# A nanobody against glutathione S-transferase D1

A leucine on a surface loop of the insect enzyme glutathione S-transferase D1 offers a binder two things: a greasy side chain to rest against and a backbone to hydrogen-bond with. Our starting nanobody uses both. Every structure and binding effect here is computed, not measured.

Target: MDFYYIIESAPCRSILMLAQSLGVELNRKILSLKNGEHLTPEFLKINPQHTIPTLVDNGHSIWESRAILIYLAEAYGKDDSLYPKCPKKRAVVNQRLFFDLNLYGCFGDYYYPVARDKQTPVPERLTKLEGQLEFLNTFLDGQTYAANDSLSIADFTLFASVTTFAICDIDLSKYPNIVRWLENLSKTLPGADENQKGCELMKVYFK

Starting nanobody: EVQLVESGGGLVQAGGSLRLSCVASGITIGNSPVAWYRQPPGNERDWVATIEGGRLMYADSVKGRFTVSRDNAKNTLYLQMNSLEPEDTATYYCWDVRYRIWGQGTLVTVSS

The two are predicted to dock like this:
């Protein structure tokens, strides 16, 4: 199946890590955002929203990284552990997926104007991001994993997001539950080493 | 009705400059990523430049020589082409990403 991505993108890295965990082979296709490859007539036939990550599985195009995570877990998971069928457990996983969407959005609102557009940092946007990190730290209180205290697709997307924040100089030291969770997943999550390399490339992406 | 109309093409000597315009009607160009493509004689269309929000993107062959810009008041996309080379000879097309439409093209001929 074809996977359009860049390694610098946290949403893309979440899919790379899940695919490794599932034993799914991806035909990796780098799509340069800097060169506008996502905006070509050819790519618009695949994804009219012109975003990455985009997955094509037997002619079926899927974008939105969190939708791709759900698809891969349901279509290629050996069991339901990463995306439970139980409605109550599934609801918590979904809650964390949508939480991550907002969390990463807050990071982007703060970081990209500064790093990409060379603007002055807006302190209120950092405060908003830190408020979301306080919630994530609360969700992890007394838990090993982000949802239902078992490894799920929520951990993959959140781990990719938060490791990106760390390399981009967001201070995580005041969130002890996040620090513990990051340390654990950095050692145990398949593809964590490649995720870290992608974070390092992200740090210099806008130079 | 949505239309893109290019203008400003013509004959220019190598080393010269030319400014192309792409006037949009039926849409507001500030709401859509827009690009310039070119089709050299007997060849396929090649990407030249894209403007998406505040981002400007260029093919390696034109970096430092071409500048893409827009004027929201005139609903117009521009391509400023400097230090033109004979290899820049092509029909230049405007492409709107959101509406997936092309303009009719404007011919640029660069003589040696």
């Amino acid at each position: 199946m074809d996977f359009y991505y860049i390694i610098e993108s946290a949403p893309c890295r979440s899919i790379l890590m899940l695919a490794q965990s599932l034993g799914v082979e991806l035909n990796r296709k780098i799509l340069s955002l800097k060169n506008g490859e996502h905006l070509t007539p050819e790519f618009l036939k695949i994804n009219p929203q012109h975003t990455i990550p985009t997955l094509v599985d037997n002619g079926h195009s899927i974008w939105e990284s969190r939708a791709i995570l759900i698809y891969l877990a349901e279509a290629y998971g050996k069991d339901d552990s990463l995306y439970p069928k139980c409605p109550k457990k599934r609801a918590v996983v979904n809650q964390r997926l949508f939480f991550d969407l907002n969390l990463y959005g807050c990071f982007g609102d703060y970081y990209y104007p500064v790093a990409r557009d060379k603007q002055t940092p807006v302190p209120e946007r950092l405060t908003k991001l830190e408020g979301q990190l306080e919630f994530l730290n609360t969700f992890l209180d007394g838990q090993t994993y982000a949802a239902n205290d078992s490894l799920s697709i929520a951990d993959f997307t959140l781990f990719a997001s938060v490791t990106t924040f760390a390399i981009c100089d967001i201070d995580l030291s005041k969130y002890p539950n996040i620090v513990r969770w990051l340390e654990n997943l950095s050692k145990t999550l398949p593809g964590a080493d490649e995720n870290q390399k992608g974070c390092e490339l992200m740090k210099v992406y806008f130079k | 009705e949505v239309q893109l109309v290019e203008s400003g093409g013509g004959l220019v000597q190598a080393g010269g400059s030319l400014r192309l315009s792409c006037v949009a009607s039926g849409i507001t160009i500030g709401n859509s990523p827009v690009a310039w493509y070119r089709q050299p004689p007997g060849n396929e269309r090649d990407w030249v430049a894209t403007i998406e929000g505040g981002r400007l993107m260029y093919a390696d062959s034109v970096k430092g020589r071409f500048t893409v810009s827009r004027d929201n008041a005139k609903n117009t996309l521009y391509l400023q082409m400097n230090s033109l080379e004979p290899e820049d000879t092509a029909t230049y097309y405007c492409w709107d990403v959101r509406y997936r439409i092309w303009g009719q093209g404007t011919l640029v001929t660069v003589s040696s």

Numbering is sequential along each chain, with no antibody scheme. That leucine is target L39, surrounded by binder P33, E52, W95 and V97. On the neighbouring helix, target P41 meets binder W95 and W102, while target L44 meets binder W95, V97 and R100. Binder W47 and M57 lie against target N35 and K34, respectively.

## R100Q

Problem: How would R100Q change the interaction with the target?

Solution: It likely wouldn't, by prediction. In CDR3, arginine and glutamine both lean on target L44, suggesting that the side chain's carbon stem matters more than its charge. The starting design remains the current lead.

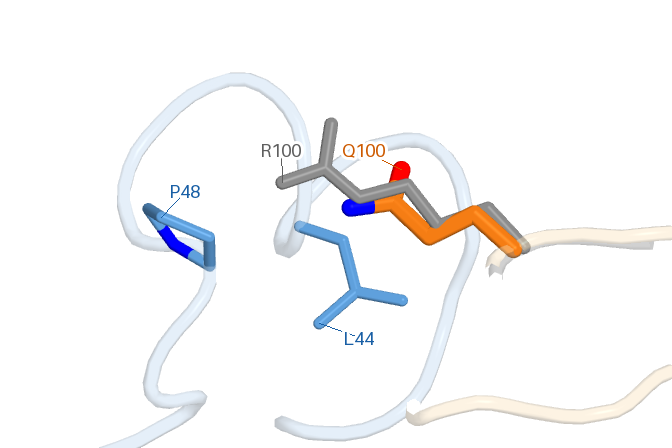
R100Q beside target L44 and P48, with the old side chain gray, the new one orange and target residues blue. Here and below, any dashes link polar atoms that lie close in one sampled model; a bond that most other predictions lack is treated as absent in the text.

## R55W

Problem: Should R55W be considered a gain-of-binding variant?

Solution: Yes, it gains predicted binding. The CDR2 arginine only grazes target L33, H38 and R116, whereas tryptophan settles against target L33 and K34. Its broad ring probably covers nonpolar surface, and removing a positive charge near basic residues may help. This variant becomes the current lead.

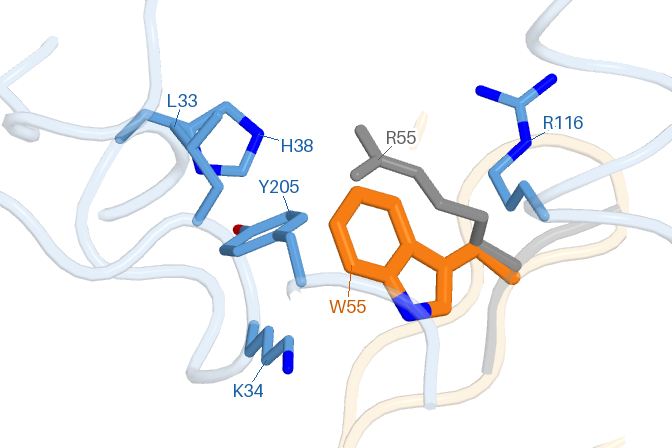
R55W with target L33, K34, H38, R116 and Y205.

## S32D

Problem: Is binding impaired by S32D?

Solution: No, predicted binding is preserved. Neither serine nor aspartate at this CDR1 position holds a contact with the target. Binder W55 picks up target F206 without evident benefit, and the current lead is unchanged.

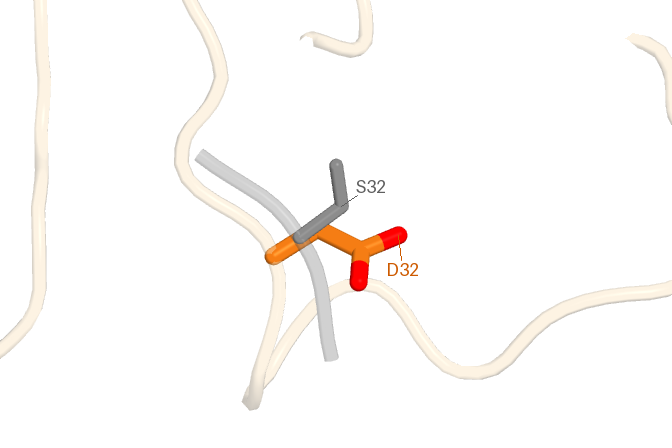
S32D, with no target residue near enough to draw.

## P33A/Y58F/V97F/R100V

Problem: Is the effect of P33A/Y58F/V97F/R100V on affinity positive, negative, or null?

Solution: Strongly negative, by prediction. In the current lead, binder P33, V97 and R100 together cover target L39 and L44, while Y58 in CDR2 brushes target N35. The variant cannot be placed reliably and is dropped. Reshaping the surface over both leucines may spoil the fit, but no single mutation can be blamed.

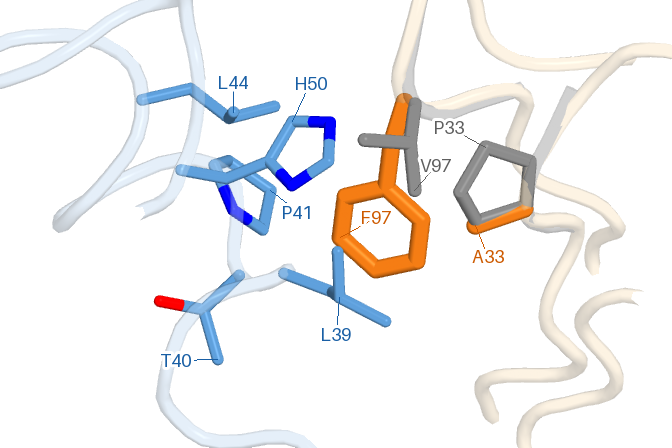
V97F and P33A laid onto the earlier pose, near target L39, P41 and L44.

## E52F/Y58D

Problem: How would you describe the impact of E52F/Y58D on binding?

Solution: Negative, the prediction says. In CDR2, E52 hydrogen-bonds to target H38 and touches target L39; phenylalanine trades both for contact with target H50. Binder position 58 still only skims target N35, and binder M57 gains target L39. The new packing may not repay what is lost, though the aspartate could also contribute. Neither mutation is kept.

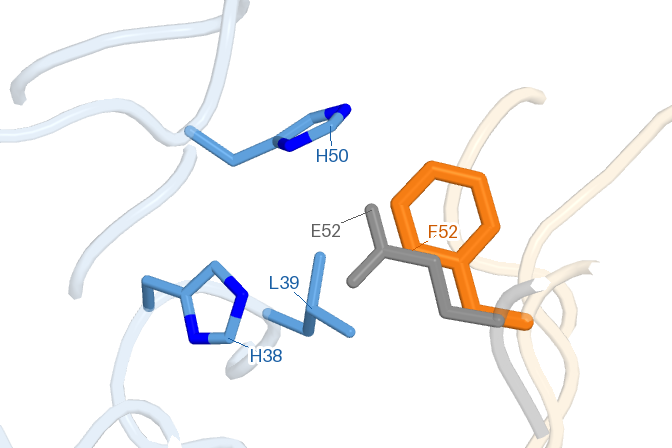
E52F with target H38, L39 and H50.

## W55Q/V97L

Problem: How would W55Q/V97L change the interaction?

Solution: It is expected to weaken it greatly. No dependable pose emerges. Glutamine removes the ring lying on target L33 and K34, and leucine may crowd target L39 and L44 where valine fits. Either could be responsible, and the current lead stands.

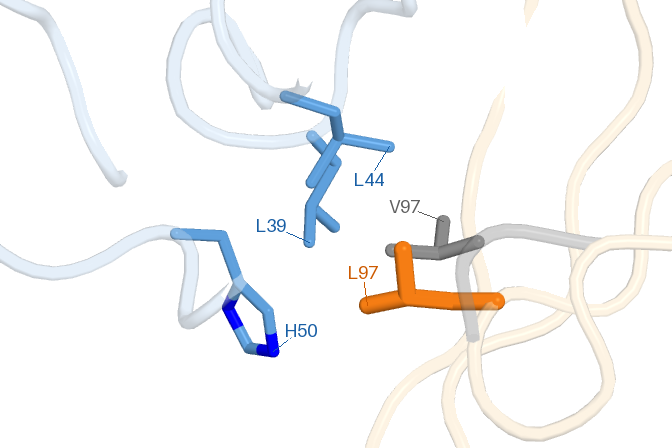
V97L with target L39, L44 and H50.

## I29L/S32N/Y99H/R100Q

Problem: Does I29L/S32N/Y99H/R100Q count as a gain-of-binding variant?

Solution: No, it is predicted to be neutral. Binder positions 29 and 32 in CDR1 and 99 in CDR3 make no lasting target contact before or after, and Q100 keeps target L44. Binder E52 loses its hydrogen bond to target H38, which suggests that bond is dispensable. Nothing is carried forward.

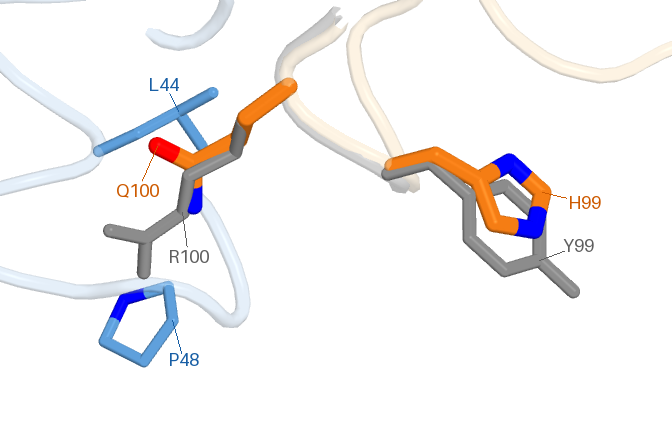
R100Q and Y99H with target L44 and P48.

## P33V/E52L/Y58F/V97T

Problem: Is binding impaired by P33V/E52L/Y58F/V97T?

Solution: Yes, modelled binding is severely impaired. Three binder residues around target L39 change together, along with the peripheral Y58, and the pose becomes uncertain. Threonine resembles valine in shape but would put a hydroxyl between the target's leucines, one possible cause among several. We keep the current lead.

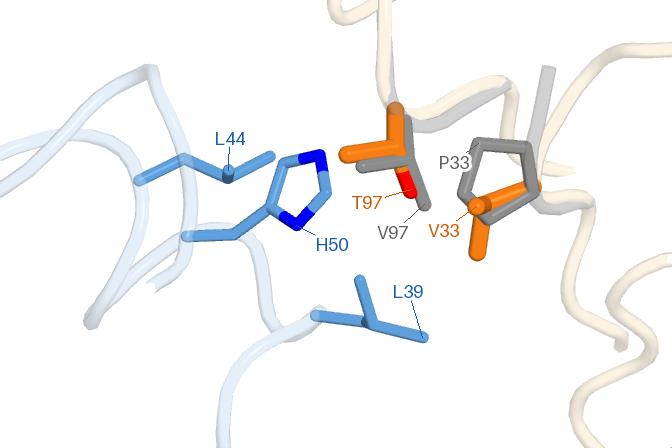
V97T and P33V laid onto the earlier pose, with target L39, L44 and H50.

## P33H/W55Y/W95M/R100H

Problem: Is the effect of P33H/W55Y/W95M/R100H on affinity positive, negative, or null?

Solution: The computed effect is sharply negative. The original residues touch target L33, K34, L39, P41 and L44, so much of the interface is altered at once. Losing both tryptophans plausibly costs packing, but without a trustworthy pose the cause stays open. The variant is set aside.

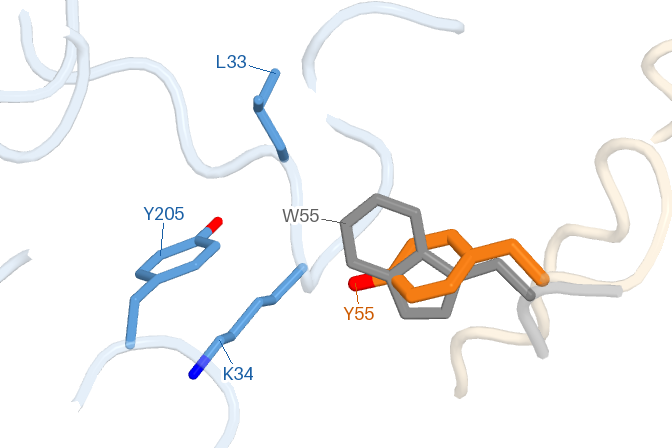
W55Y laid onto the earlier pose, with target L33, K34 and Y205.

## R100Q with W55 in place

Problem: How would you describe the impact of R100Q now that the binder carries W55?

Solution: Negligible, according to the prediction. Glutamine again takes over arginine's contact with target L44, and the current lead retains R100.

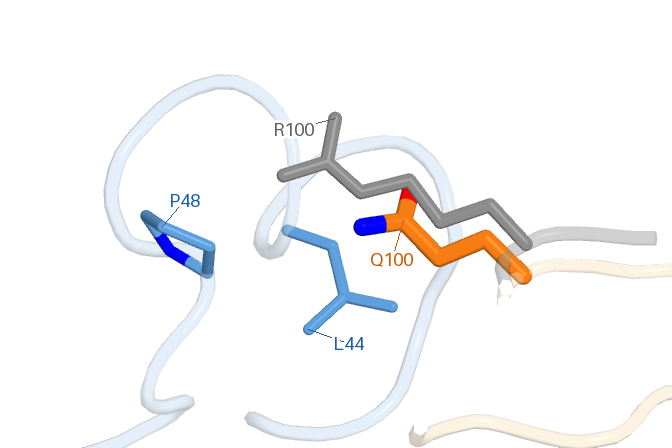
R100Q with target L44 and P48.

## V97M

Problem: How would V97M change the interaction?

Solution: It is predicted to weaken it drastically. The compact, branched valine in CDR3 nestles against target L39 and L44, while methionine yields no convincing complex. This mutation stands alone, so position 97 is implicated directly: a longer side chain probably lacks room. Valine stays.

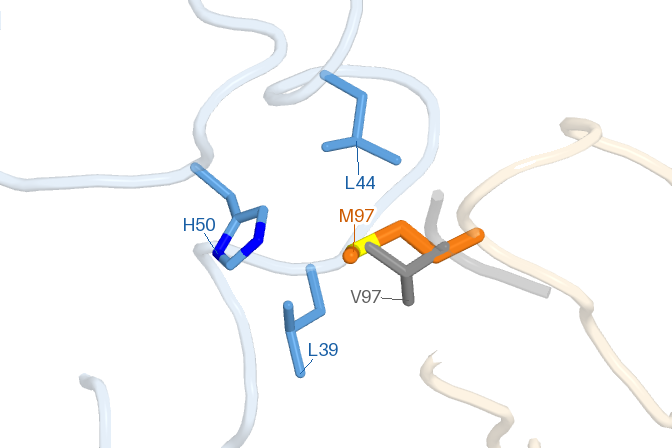
V97M with target L39, L44 and H50.

## R100Y

Problem: Should R100Y be considered a gain-of-binding variant?

Solution: No, it loses a great deal of predicted binding. Arginine and glutamine can both lie along target L44, but with tyrosine the nanobody has no clear placement. A rigid ring may be unable to adapt as those slender, flexible chains do. The mutation is discarded.

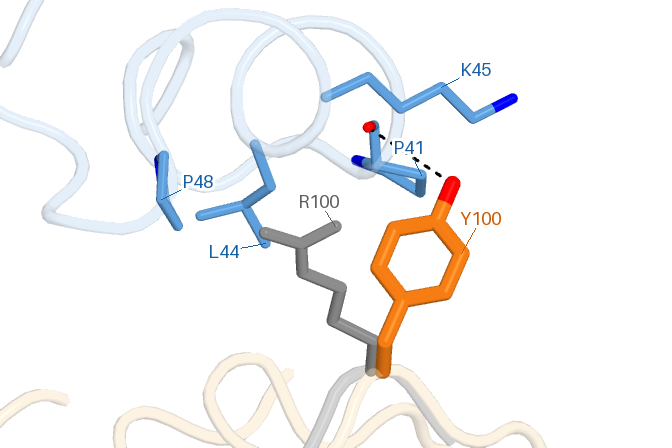
R100Y with target P41, L44, K45 and P48.

## W55F/W95Y

Problem: Is binding impaired by W55F/W95Y?

Solution: Yes, heavily, in the prediction. Binder W55 covers target L33 and K34, while W95 in CDR3 covers target P41 and L44 and hydrogen-bonds to the target's L39 backbone. Shrinking both rings may leave too little packing, or tyrosine's hydroxyl may fit poorly. With no reliable pose we cannot tell, and the current lead holds.

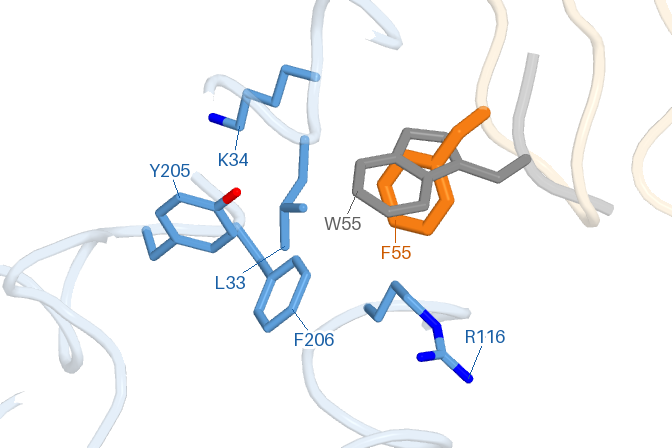
W55F with target L33, K34, R116, Y205 and F206.

## W95P

Problem: Is the effect of W95P on affinity positive, negative, or null?

Solution: Predicted to be very negative. Proline removes the ring that spans target P41 and L44, along with the bond to target L39, and may distort the strand entering CDR3. No credible pose remains, and the mutation is not kept.

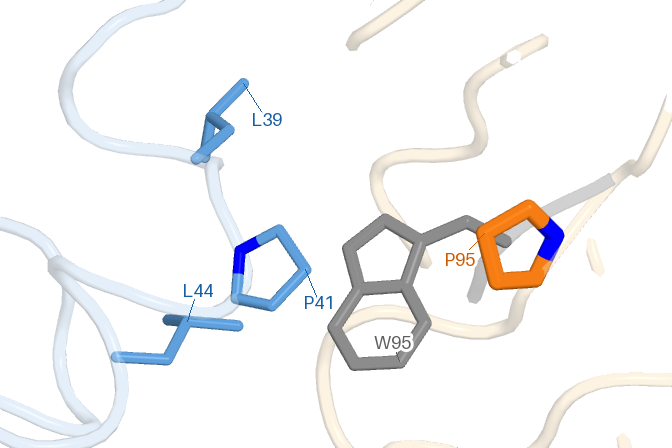
W95P laid onto the earlier pose, with target L39, P41 and L44.

## S32D/V34A/Y99H/R100Q

Problem: How would you describe the impact of S32D/V34A/Y99H/R100Q on binding?

Solution: Positive, as computed. The contacts do not explain it: binder positions 32, 34 and 99 have no consistent target partner before or after, and position 100 stays on target L44. V34A in CDR1 is the only mutation not already seen in a neutral variant, but it is never tested alone. All four pass into the current lead.

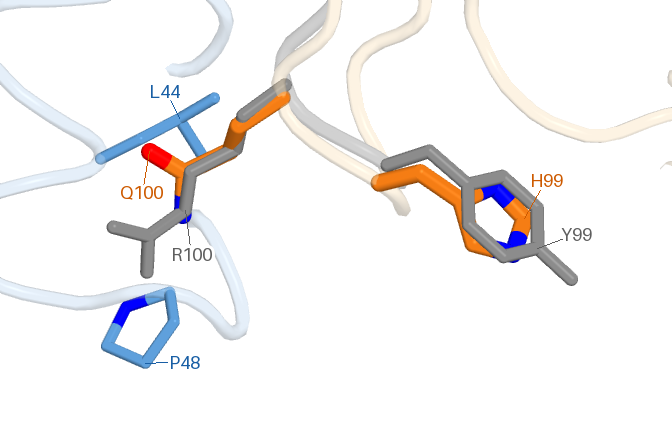
R100Q and Y99H beside target L44 and P48.

## P33L/E52D/M57L/W95F

Problem: How would P33L/E52D/M57L/W95F change the interaction?

Solution: It is expected to weaken it severely. Binder P33, E52 and W95 all engage target L39, and binder M57 rests on target K34. Replacing them together leaves the pose unresolved, perhaps because the surface no longer matches that loop. The current lead is unchanged.

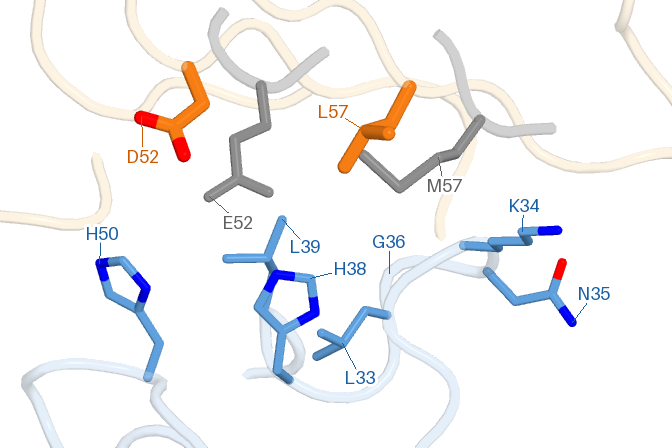
M57L and E52D near target K34, N35, H38 and L39.

## P33G/W95F

Problem: Should P33G/W95F be considered a gain-of-binding variant?

Solution: Yes, it gains modelled binding. Glycine in CDR1 gives up proline's contact with target L39. Phenylalanine keeps target P41 and L44 but cannot hydrogen-bond to the L39 backbone, and binder E52 loses its bond to target H38. In exchange, binder D32 now presses against target H50 and hydrogen-bonds to it. Glycine may free CDR1 to bring the aspartate within reach, though the credit belongs to the pair. This variant becomes the current lead.

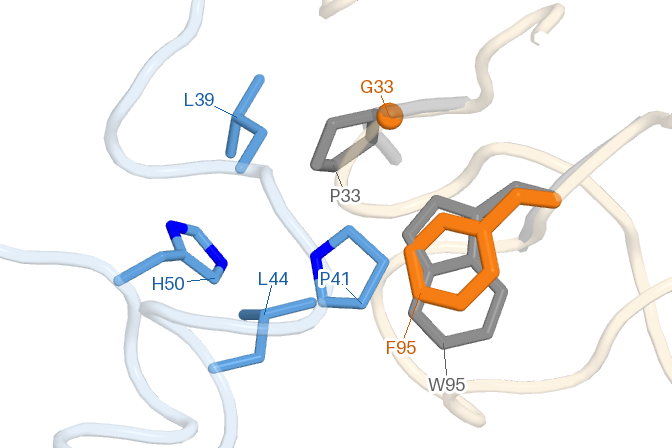
W95F and P33G with target L39, P41, L44 and H50.

## What this target wants

The best design overall carries S32D/P33G/V34A/R55W/W95F/Y99H/R100Q. It is predicted to bind far better than the start, with moderate confidence in the modelled interface.

Final nanobody: EVQLVESGGGLVQAGGSLRLSCVASGITIGNDGAAWYRQPPGNERDWVATIEGGWLMYADSVKGRFTVSRDNAKNTLYLQMNSLEPEDTATYYCFDVRHQIWGQGTLVTVSS

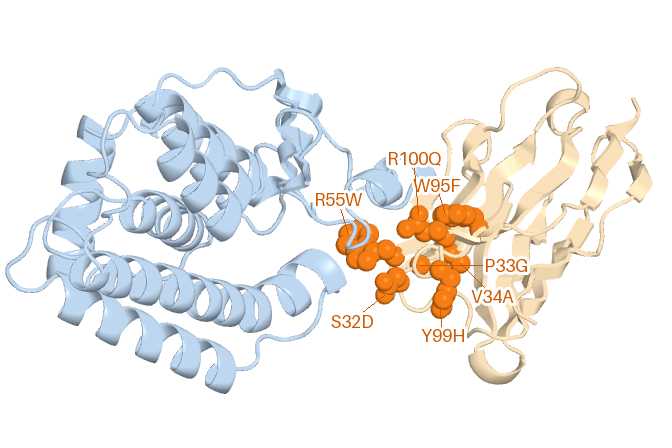
The final complex, with the target pale blue, the binder pale orange and side chains that differ from the start as orange spheres.

The predictions favor a closely fitted nonpolar surface over target L39, P41 and L44: a compact valine at binder position 97, a nonpolar aromatic ring at 95 and a flexible arginine or glutamine at 100. They also favor tryptophan at binder position 55, the only gain traced to one mutation. It first rests on target L33 and K34, and in the final design on target R116 and F206.

Around this core, binder D32 reaches target H50 once G33 and F95 are present, and binder E52 stays against target L39. Binder W47, M57 and W102 keep their contacts, although none is tested alone. The starting hydrogen bonds appear expendable.

The predictions argue against methionine at binder position 97, tyrosine at 100 and proline at 95. They also counsel caution in replacing W55, or three of the residues around target L39 at once, since every variant that does either fares far worse.